# Tuning a minibinder against a Rhodobacter exonuclease domain-containing protein

The binder covered a mixed surface on its target, an exonuclease domain-containing protein from Rhodobacter: a leucine and phenylalanine patch, a nearby pair of aspartates, and a helix carrying both positive and negative charges. The 88-residue minibinder met it with three helices and their connecting loops.

Target sequence: MTPVFLDIEASSLTGWPIEIGLSRLGPIGIETWSCLIHPRPGWSEADWDPRSAEIHGIARERLHTAPAADLVAEAVEARLGPHVLSDCPEFDGKWLALLLRRPVQLWHFDDAVRETFGAKALPRALTLLDALPHPHRAGPDAEAMAQVWLELVQGR

Starting binder: GLAERFPDADPEDIAALEAALEEFVDFMFDNPELSPYYAFADSEDEEIRRFAQRFNELVAKLQEASAKMLPTIKLLVREVYEKRRERQ

Co-folded model of the target and the binder:
Amino acid sequence: MTPVFLDIEASSLTGWPIEIGLSRLGPIGIETWSCLIHPRPGWSEADWDPRSAEIHGIARERLHTAPAADLVAEAVEARLGPHVLSDCPEFDGKWLALLLRRPVQLWHFDDAVRETFGAKALPRALTLLDALPHPHRAGPDAEAMAQVWLELVQGR
Amino acid sequence: GLAERFPDADPEDIAALEAALEEFVDFMFDNPELSPYYAFADSEDEEIRRFAQRFNELVAKLQEASAKMLPTIKLLVREVYEKRRERQ
Repeated sequence: MTPVFLDIEASSLTGWPIEIGLSRLGPIGIETWSCLIHPRPGWSEADWDPRSAEIHGIARERLHTAPAADLVAEAVEARLGPHVLSDCPEFDGKWLALLLRRPVQLWHFDDAVRETFGAKALPRALTLLDALPHPHRAGPDAEAMAQVWLELVQGR
Repeated sequence: GLAERFPDADPEDIAALEAALEEFVDFMFDNPELSPYYAFADSEDEEIRRFAQRFNELVAKLQEASAKMLPTIKLLVREVYEKRRERQ
């Protein structure tokens, strides 16, 4: 399995993606990529929730100079693989599909841990994840899952 | 539980959030084959359209129920998901 770990920050729970992070286990270490997203024309400002912004810390104005959504989508397509993992695929899956304009099958991180390392590995995986910083930004949050996965691979 | 995490919250608001979380997670377990289609509420396929429209309704309930507490919804959904999976 060659997993890619995904996290997305959004304008609101019901809204659209503002930042995407992808992380993977590369040949010389963990490789993480992230990008802010300039909104598509149909993504309404009415879906911007200031309460979400208090969590992720991304000012709405920063999106004005972010790369166009089609350019971000192209960069994301180049970085996906057959197994994209998320700790909340129901939200990340919707937001990813809005960006890519196509459905993408995601795996739940917890289910992938159970399948790959056995059910007894999951409590340790969640403990390791809880111990890592979670700044509510897509890059670092995706990277945390990759770091836990690497520990499980190495600790078998 | 949620009451312990949000001790200043109105008990009625806690109950609403708990109910919304359970309903959302039950929906996830009831429709696993449609999981890639969350964003497609305008689909020509009736089954996909109804699934995505129901998903949107449940997410809106979560957003409304959480408005006064500012919870980490992704974390709470994961916790309820794991409890439900243990019952399976």

All structures and binding changes here were computed, and none was checked by experiment. Each mutant was built on and compared with the template, meaning the best design up to that point.

## 1. Y38N and V59R

Binder loop residue Y38 lay against target E90 and K94, while V59 in helix 2 touched target L13, T14 and F91. The mutant ranked far worse, and no reliable pose emerged. Forcing arginine into a largely nonpolar patch was a plausible cause, although neither edit was tested alone.

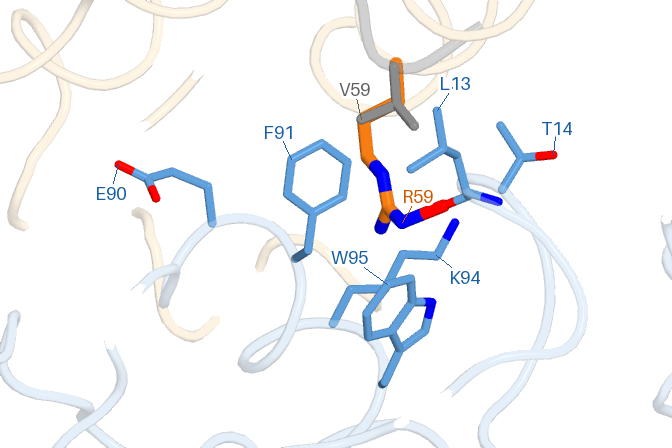
V59R near target L13, T14 and F91, with the old side chain gray, the new one orange and target residues blue. These views use one predicted model apiece and draw its polar contacts as dashes; the description keeps to bonds found in a majority of the models.

## 2. F24K and A60S

F24 in binder helix 1 rested on target E90 and F91, and A60 in helix 2 only grazed target T14. The predicted loss was large, leaving the binder's placement uncertain. Lysine probably could not replace the ring against F91, but A60S may have contributed.

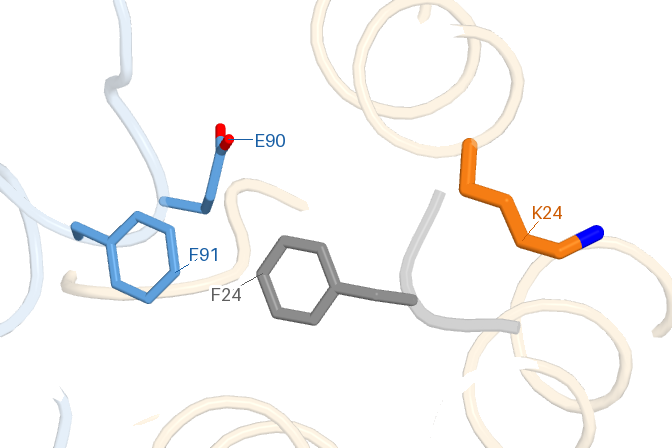
F24K laid onto the earlier design's pose, beside target E90 and F91.

## 3. R78Y and E82Y

In binder helix 3, R78 formed a salt bridge with target D110. E82 paired with target R114 while also touching the like-charged D110. Predicted affinity fell sharply. Neither tyrosine kept a steady contact, and binder Y81 lost its hold on target D111, suggesting that this region depended on charge pairing.

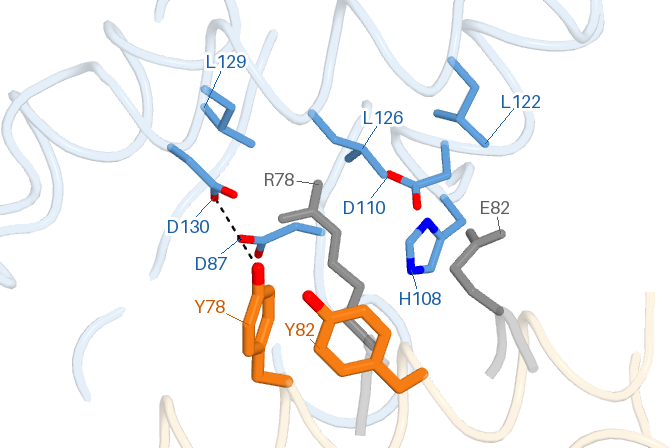
R78Y and E82Y with target H108, D110, L122 and L126.

## 4. E82D

This edit shortened the binder glutamate that reached target R114 and lay against D110. It was predicted to destabilize the complex. D82 lost the salt bridge but stayed near D110, so it probably kept the repulsion without the attraction. A new bridge from binder R85 to D110 apparently did not compensate.

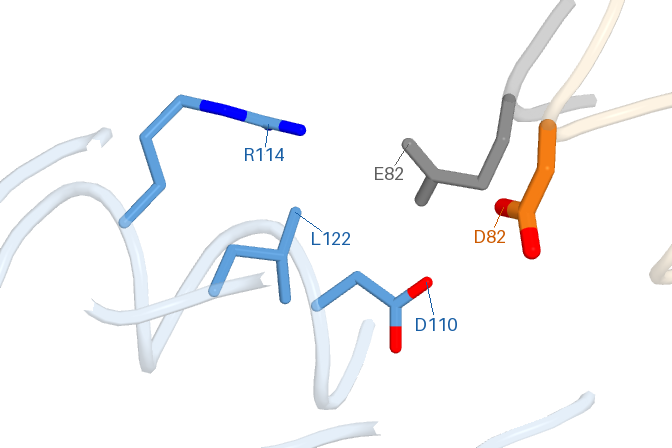
E82D with target D110, R114 and L122.

## 5. F40Y and R78E

Binder loop residue F40 touched target A97, R102 and P103, and R78 paired with target D110. Together the edits were expected to hurt badly. Y40 retained R102 and P103, whereas E78 had no stable partner. Reversing the charge opposite D110 looked the likelier cause, though the pair could not establish that.

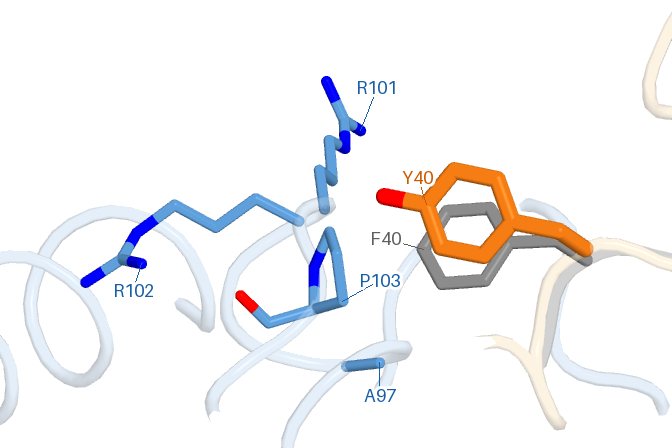
F40Y beside target A97, R102 and P103.

## 6. R78Y

Here only the binder arginine that bridged to target D110 was replaced. The mutant ranked far worse. Y78 leaned on target H108, while binder Y81 lost both its H108 contact and its hydrogen bond to target D111. This edit alone thus sufficed for a large predicted loss, probably because ring packing could not substitute for the salt bridge.

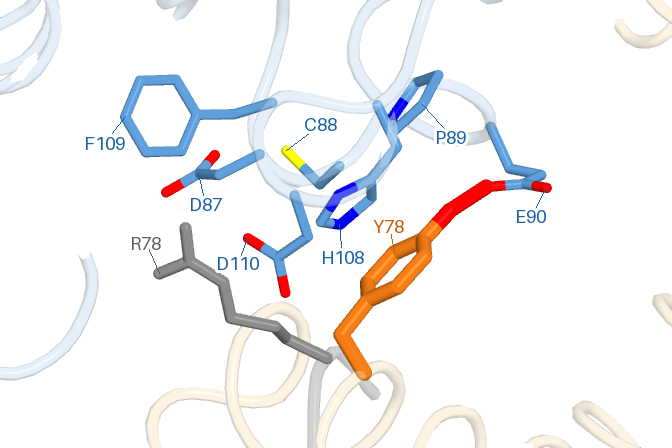
R78Y with target D87, H108 and D110.

## 7. F55Y and Q63D

In binder helix 2, F55 contacted target E90 and K94, and Q63 hydrogen-bonded to target T14 and the L13 backbone. Predicted affinity rose, and this mutant became the template.

Y55 stayed against K94 and added a hydrogen bond to the E90 backbone. D63 traded the glutamine's contacts for a salt bridge with target R51, at the price of approaching target D49. Binder Y38 also gained a hydrogen bond to the target P89 backbone. Either edit could have supplied the benefit.

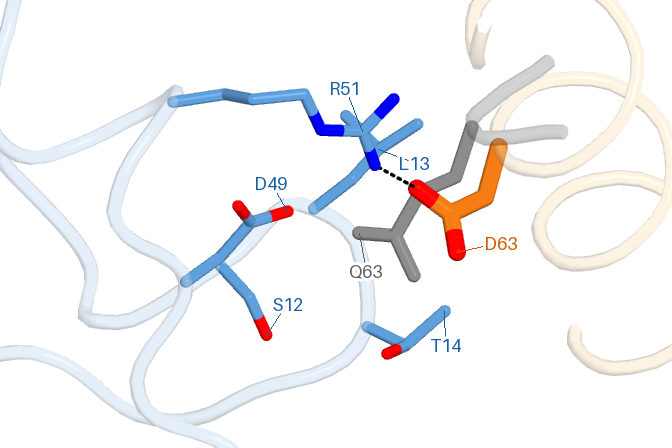
Q63D among target L13, T14, D49 and R51.

## 8. F24Y

This edit added a hydroxyl to the binder ring lying on target E90 and F91. It was predicted to destabilize the complex severely, and no trustworthy pose was found. Taken with mutant 2, the result suggested a snug site that tolerated polar groups poorly.

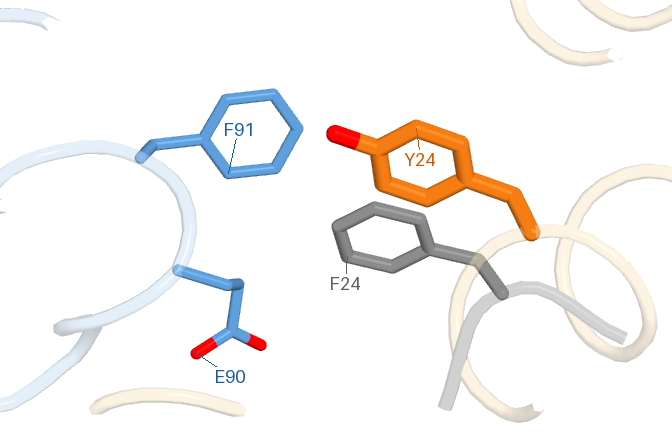
F24Y next to target E90 and F91.

## 9. Y38M

Binder Y38 now touched target E90, G93 and K94 and bonded to the P89 backbone. Methionine ranked better and was carried forward. M38 kept the three packing contacts without the hydrogen bond. A flexible chain may have fitted more comfortably, but the contacts alone did not explain the gain.

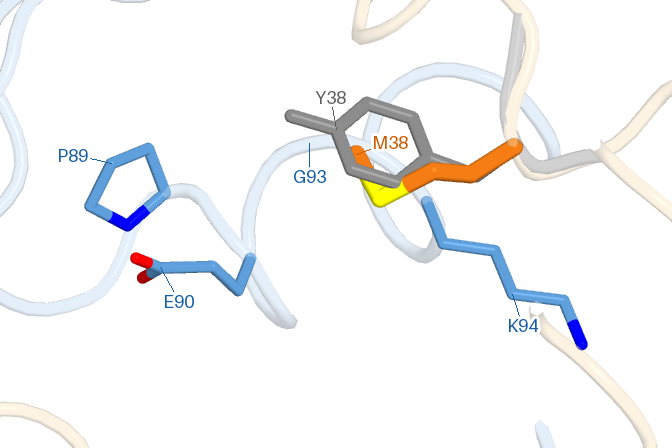
Y38M with target P89, E90, G93 and K94.

## 10. F40L and Y55W

Binder F40 sat against target R102 and P103, while Y55 engaged target K94 and the E90 backbone. Predicted affinity hardly moved, so the template stayed. W55 preserved those contacts and reached target F91, while L40 only brushed P103. Binder P36 gained a backbone hydrogen bond to target V104. The edits may have been individually neutral or may have offset each other.

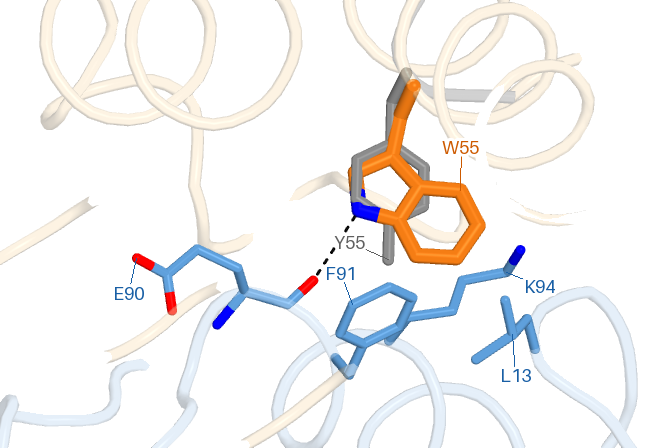
Y55W with target L13, E90, F91 and K94.

## 11. F40D and T72D

Both edits fell in binder loops, where F40 touched target R102 and P103 and T72 skimmed target H136. The pair was predicted to stabilize the complex and joined the template.

Neither aspartate made more than a glancing contact. Elsewhere, binder P36 bonded to the target V104 backbone, binder K74 reached target F91, and binder D63 left target D49 and R51 and touched T14. Loop adjustment or longer-range electrostatics might have helped, but direct contacts offered no clear explanation.

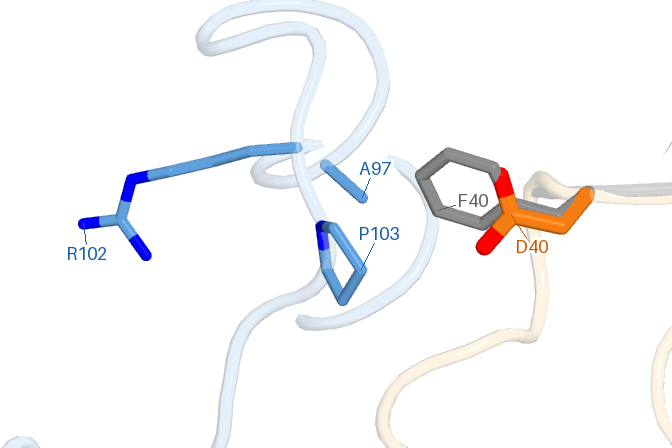
F40D near target A97, R102 and P103.

## 12. M38A and I73M

Binder M38 lay across target E90, G93 and K94, and I73 in helix 3 covered target L13 and F91. The mutant ranked about level with the template and was not kept. A38 touched only K94, while M73 retained both partners, suggesting some freedom of shape at position 73.

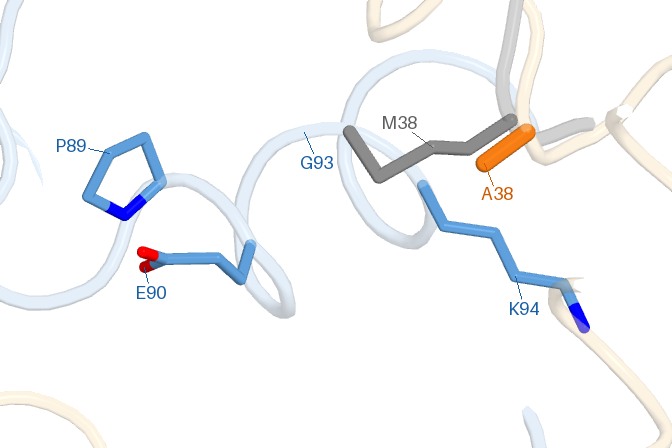
M38A with target P89, E90, G93 and K94.

## 13. M38A and L62I

The binder methionine on target E90, G93 and K94 was trimmed again, alongside an edit to helix 2 residue L62, which scarcely reached target L13 and F91. No clear gain or loss was predicted, and the template stood. A38 kept K94, and I62 just grazed L13. Position 62 seemed peripheral.

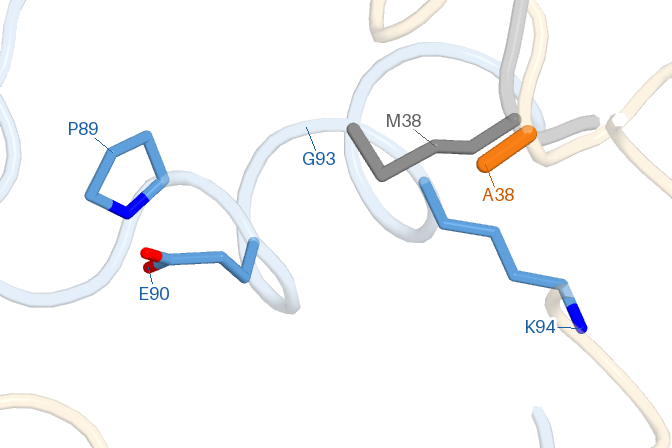
M38A beside target E90, G93 and K94.

## 14. S35T and I73Y

Binder loop residue S35 now made only faint contact with target V104 and Q105, while I73 rested on target L13 and F91. The edits were expected neither to help nor to hurt, and were left out. T35 remained marginal and Y73 covered the same two residues, consistent with room for a larger side chain.

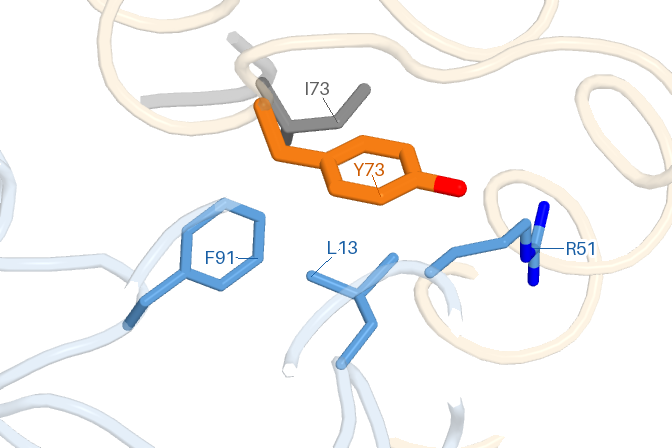
I73Y with target L13, R51 and F91.

## 15. V77R

V77 in binder helix 3 sat against target C88. With arginine there, predicted affinity fell. R77 kept C88 and added a salt bridge to target E90 and a hydrogen bond to target H108. However, binder R85 lost its bridge to target D111, and binder K74 lost target F91. Disturbing those neighbors may have cost more than the new contacts returned.

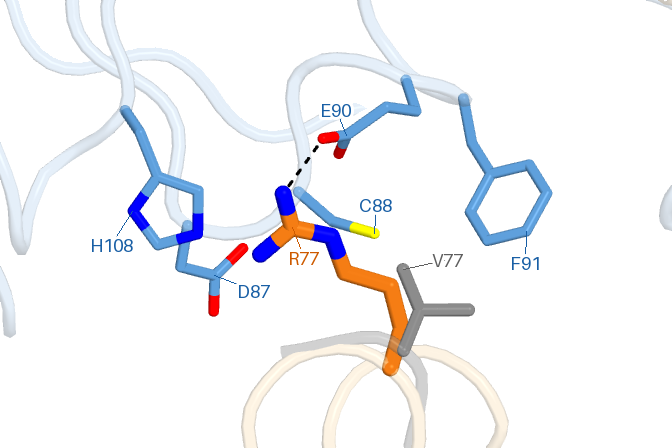
V77R among target C88, E90 and H108.

## 16. M38A and N56D

Binder M38 touched target E90, G93 and K94, and N56 in helix 2 hydrogen-bonded to that same lysine. The ranking was essentially unchanged, and the template was retained. A38 again kept only K94, D56 formed a salt bridge with it, and binder P36 lost its bond to target V104. Any benefit from the charge pair was apparently small or offset.

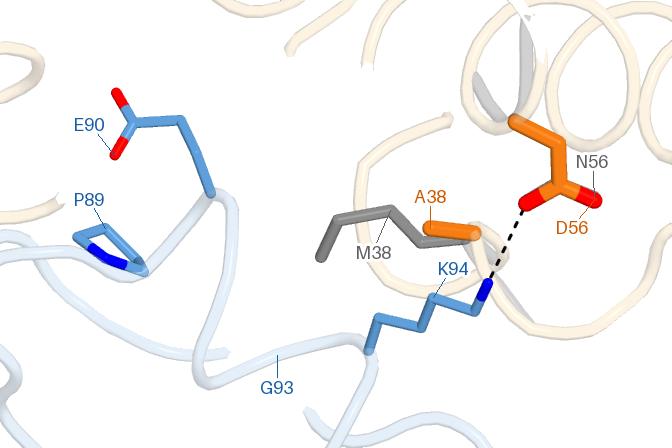
M38A and N56D with target E90, G93 and K94.

## What the predictions favored

The best design was mutant 11, carrying Y38M, F40D, F55Y, Q63D and T72D. It ranked far better than the start and had a confidently modelled interface.

Final binder: GLAERFPDADPEDIAALEAALEEFVDFMFDNPELSPYMADADSEDEEIRRFAQRYNELVAKLDEASAKMLPDIKLLVREVYEKRRERQ

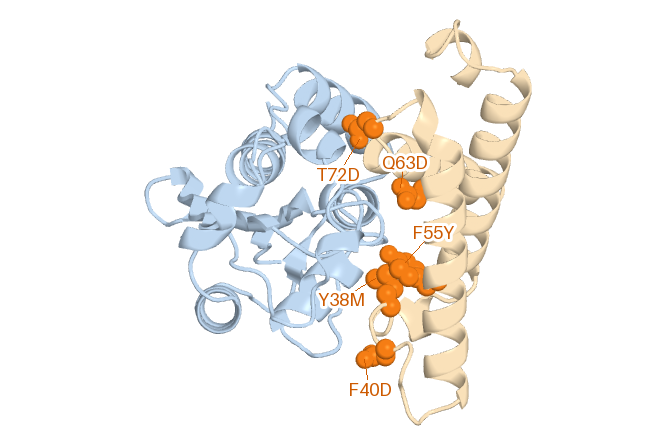
The final complex, with the target pale blue, the binder pale orange and side chains that differ from the start as orange spheres.

Around target L13 and F91, the predictions favored nonpolar cover, above all phenylalanine at binder position 24. Binder V59 and I73 shared that patch, and position 73 also accepted methionine or tyrosine in paired edits.

Along binder helix 3, they favored complementary charges with enough reach: arginine at 78 for target D110 and glutamate at 82 for target R114. Binder K74 bridged target D7 and D92, and binder Y81 and R85 held target D111, although these three were never varied.

Near target E90 and K94, methionine outranked tyrosine at binder position 38, and alanine was tolerated in pairs. A ring able to donate a hydrogen bond appeared to suit position 55, but Y55 and the aspartates at 40, 63 and 72 were supported only in combination.

The predictions argued against a hydroxyl on F24, removing the positive charge at 78, shortening E82, and placing arginine at 77 or, less certainly, at 59.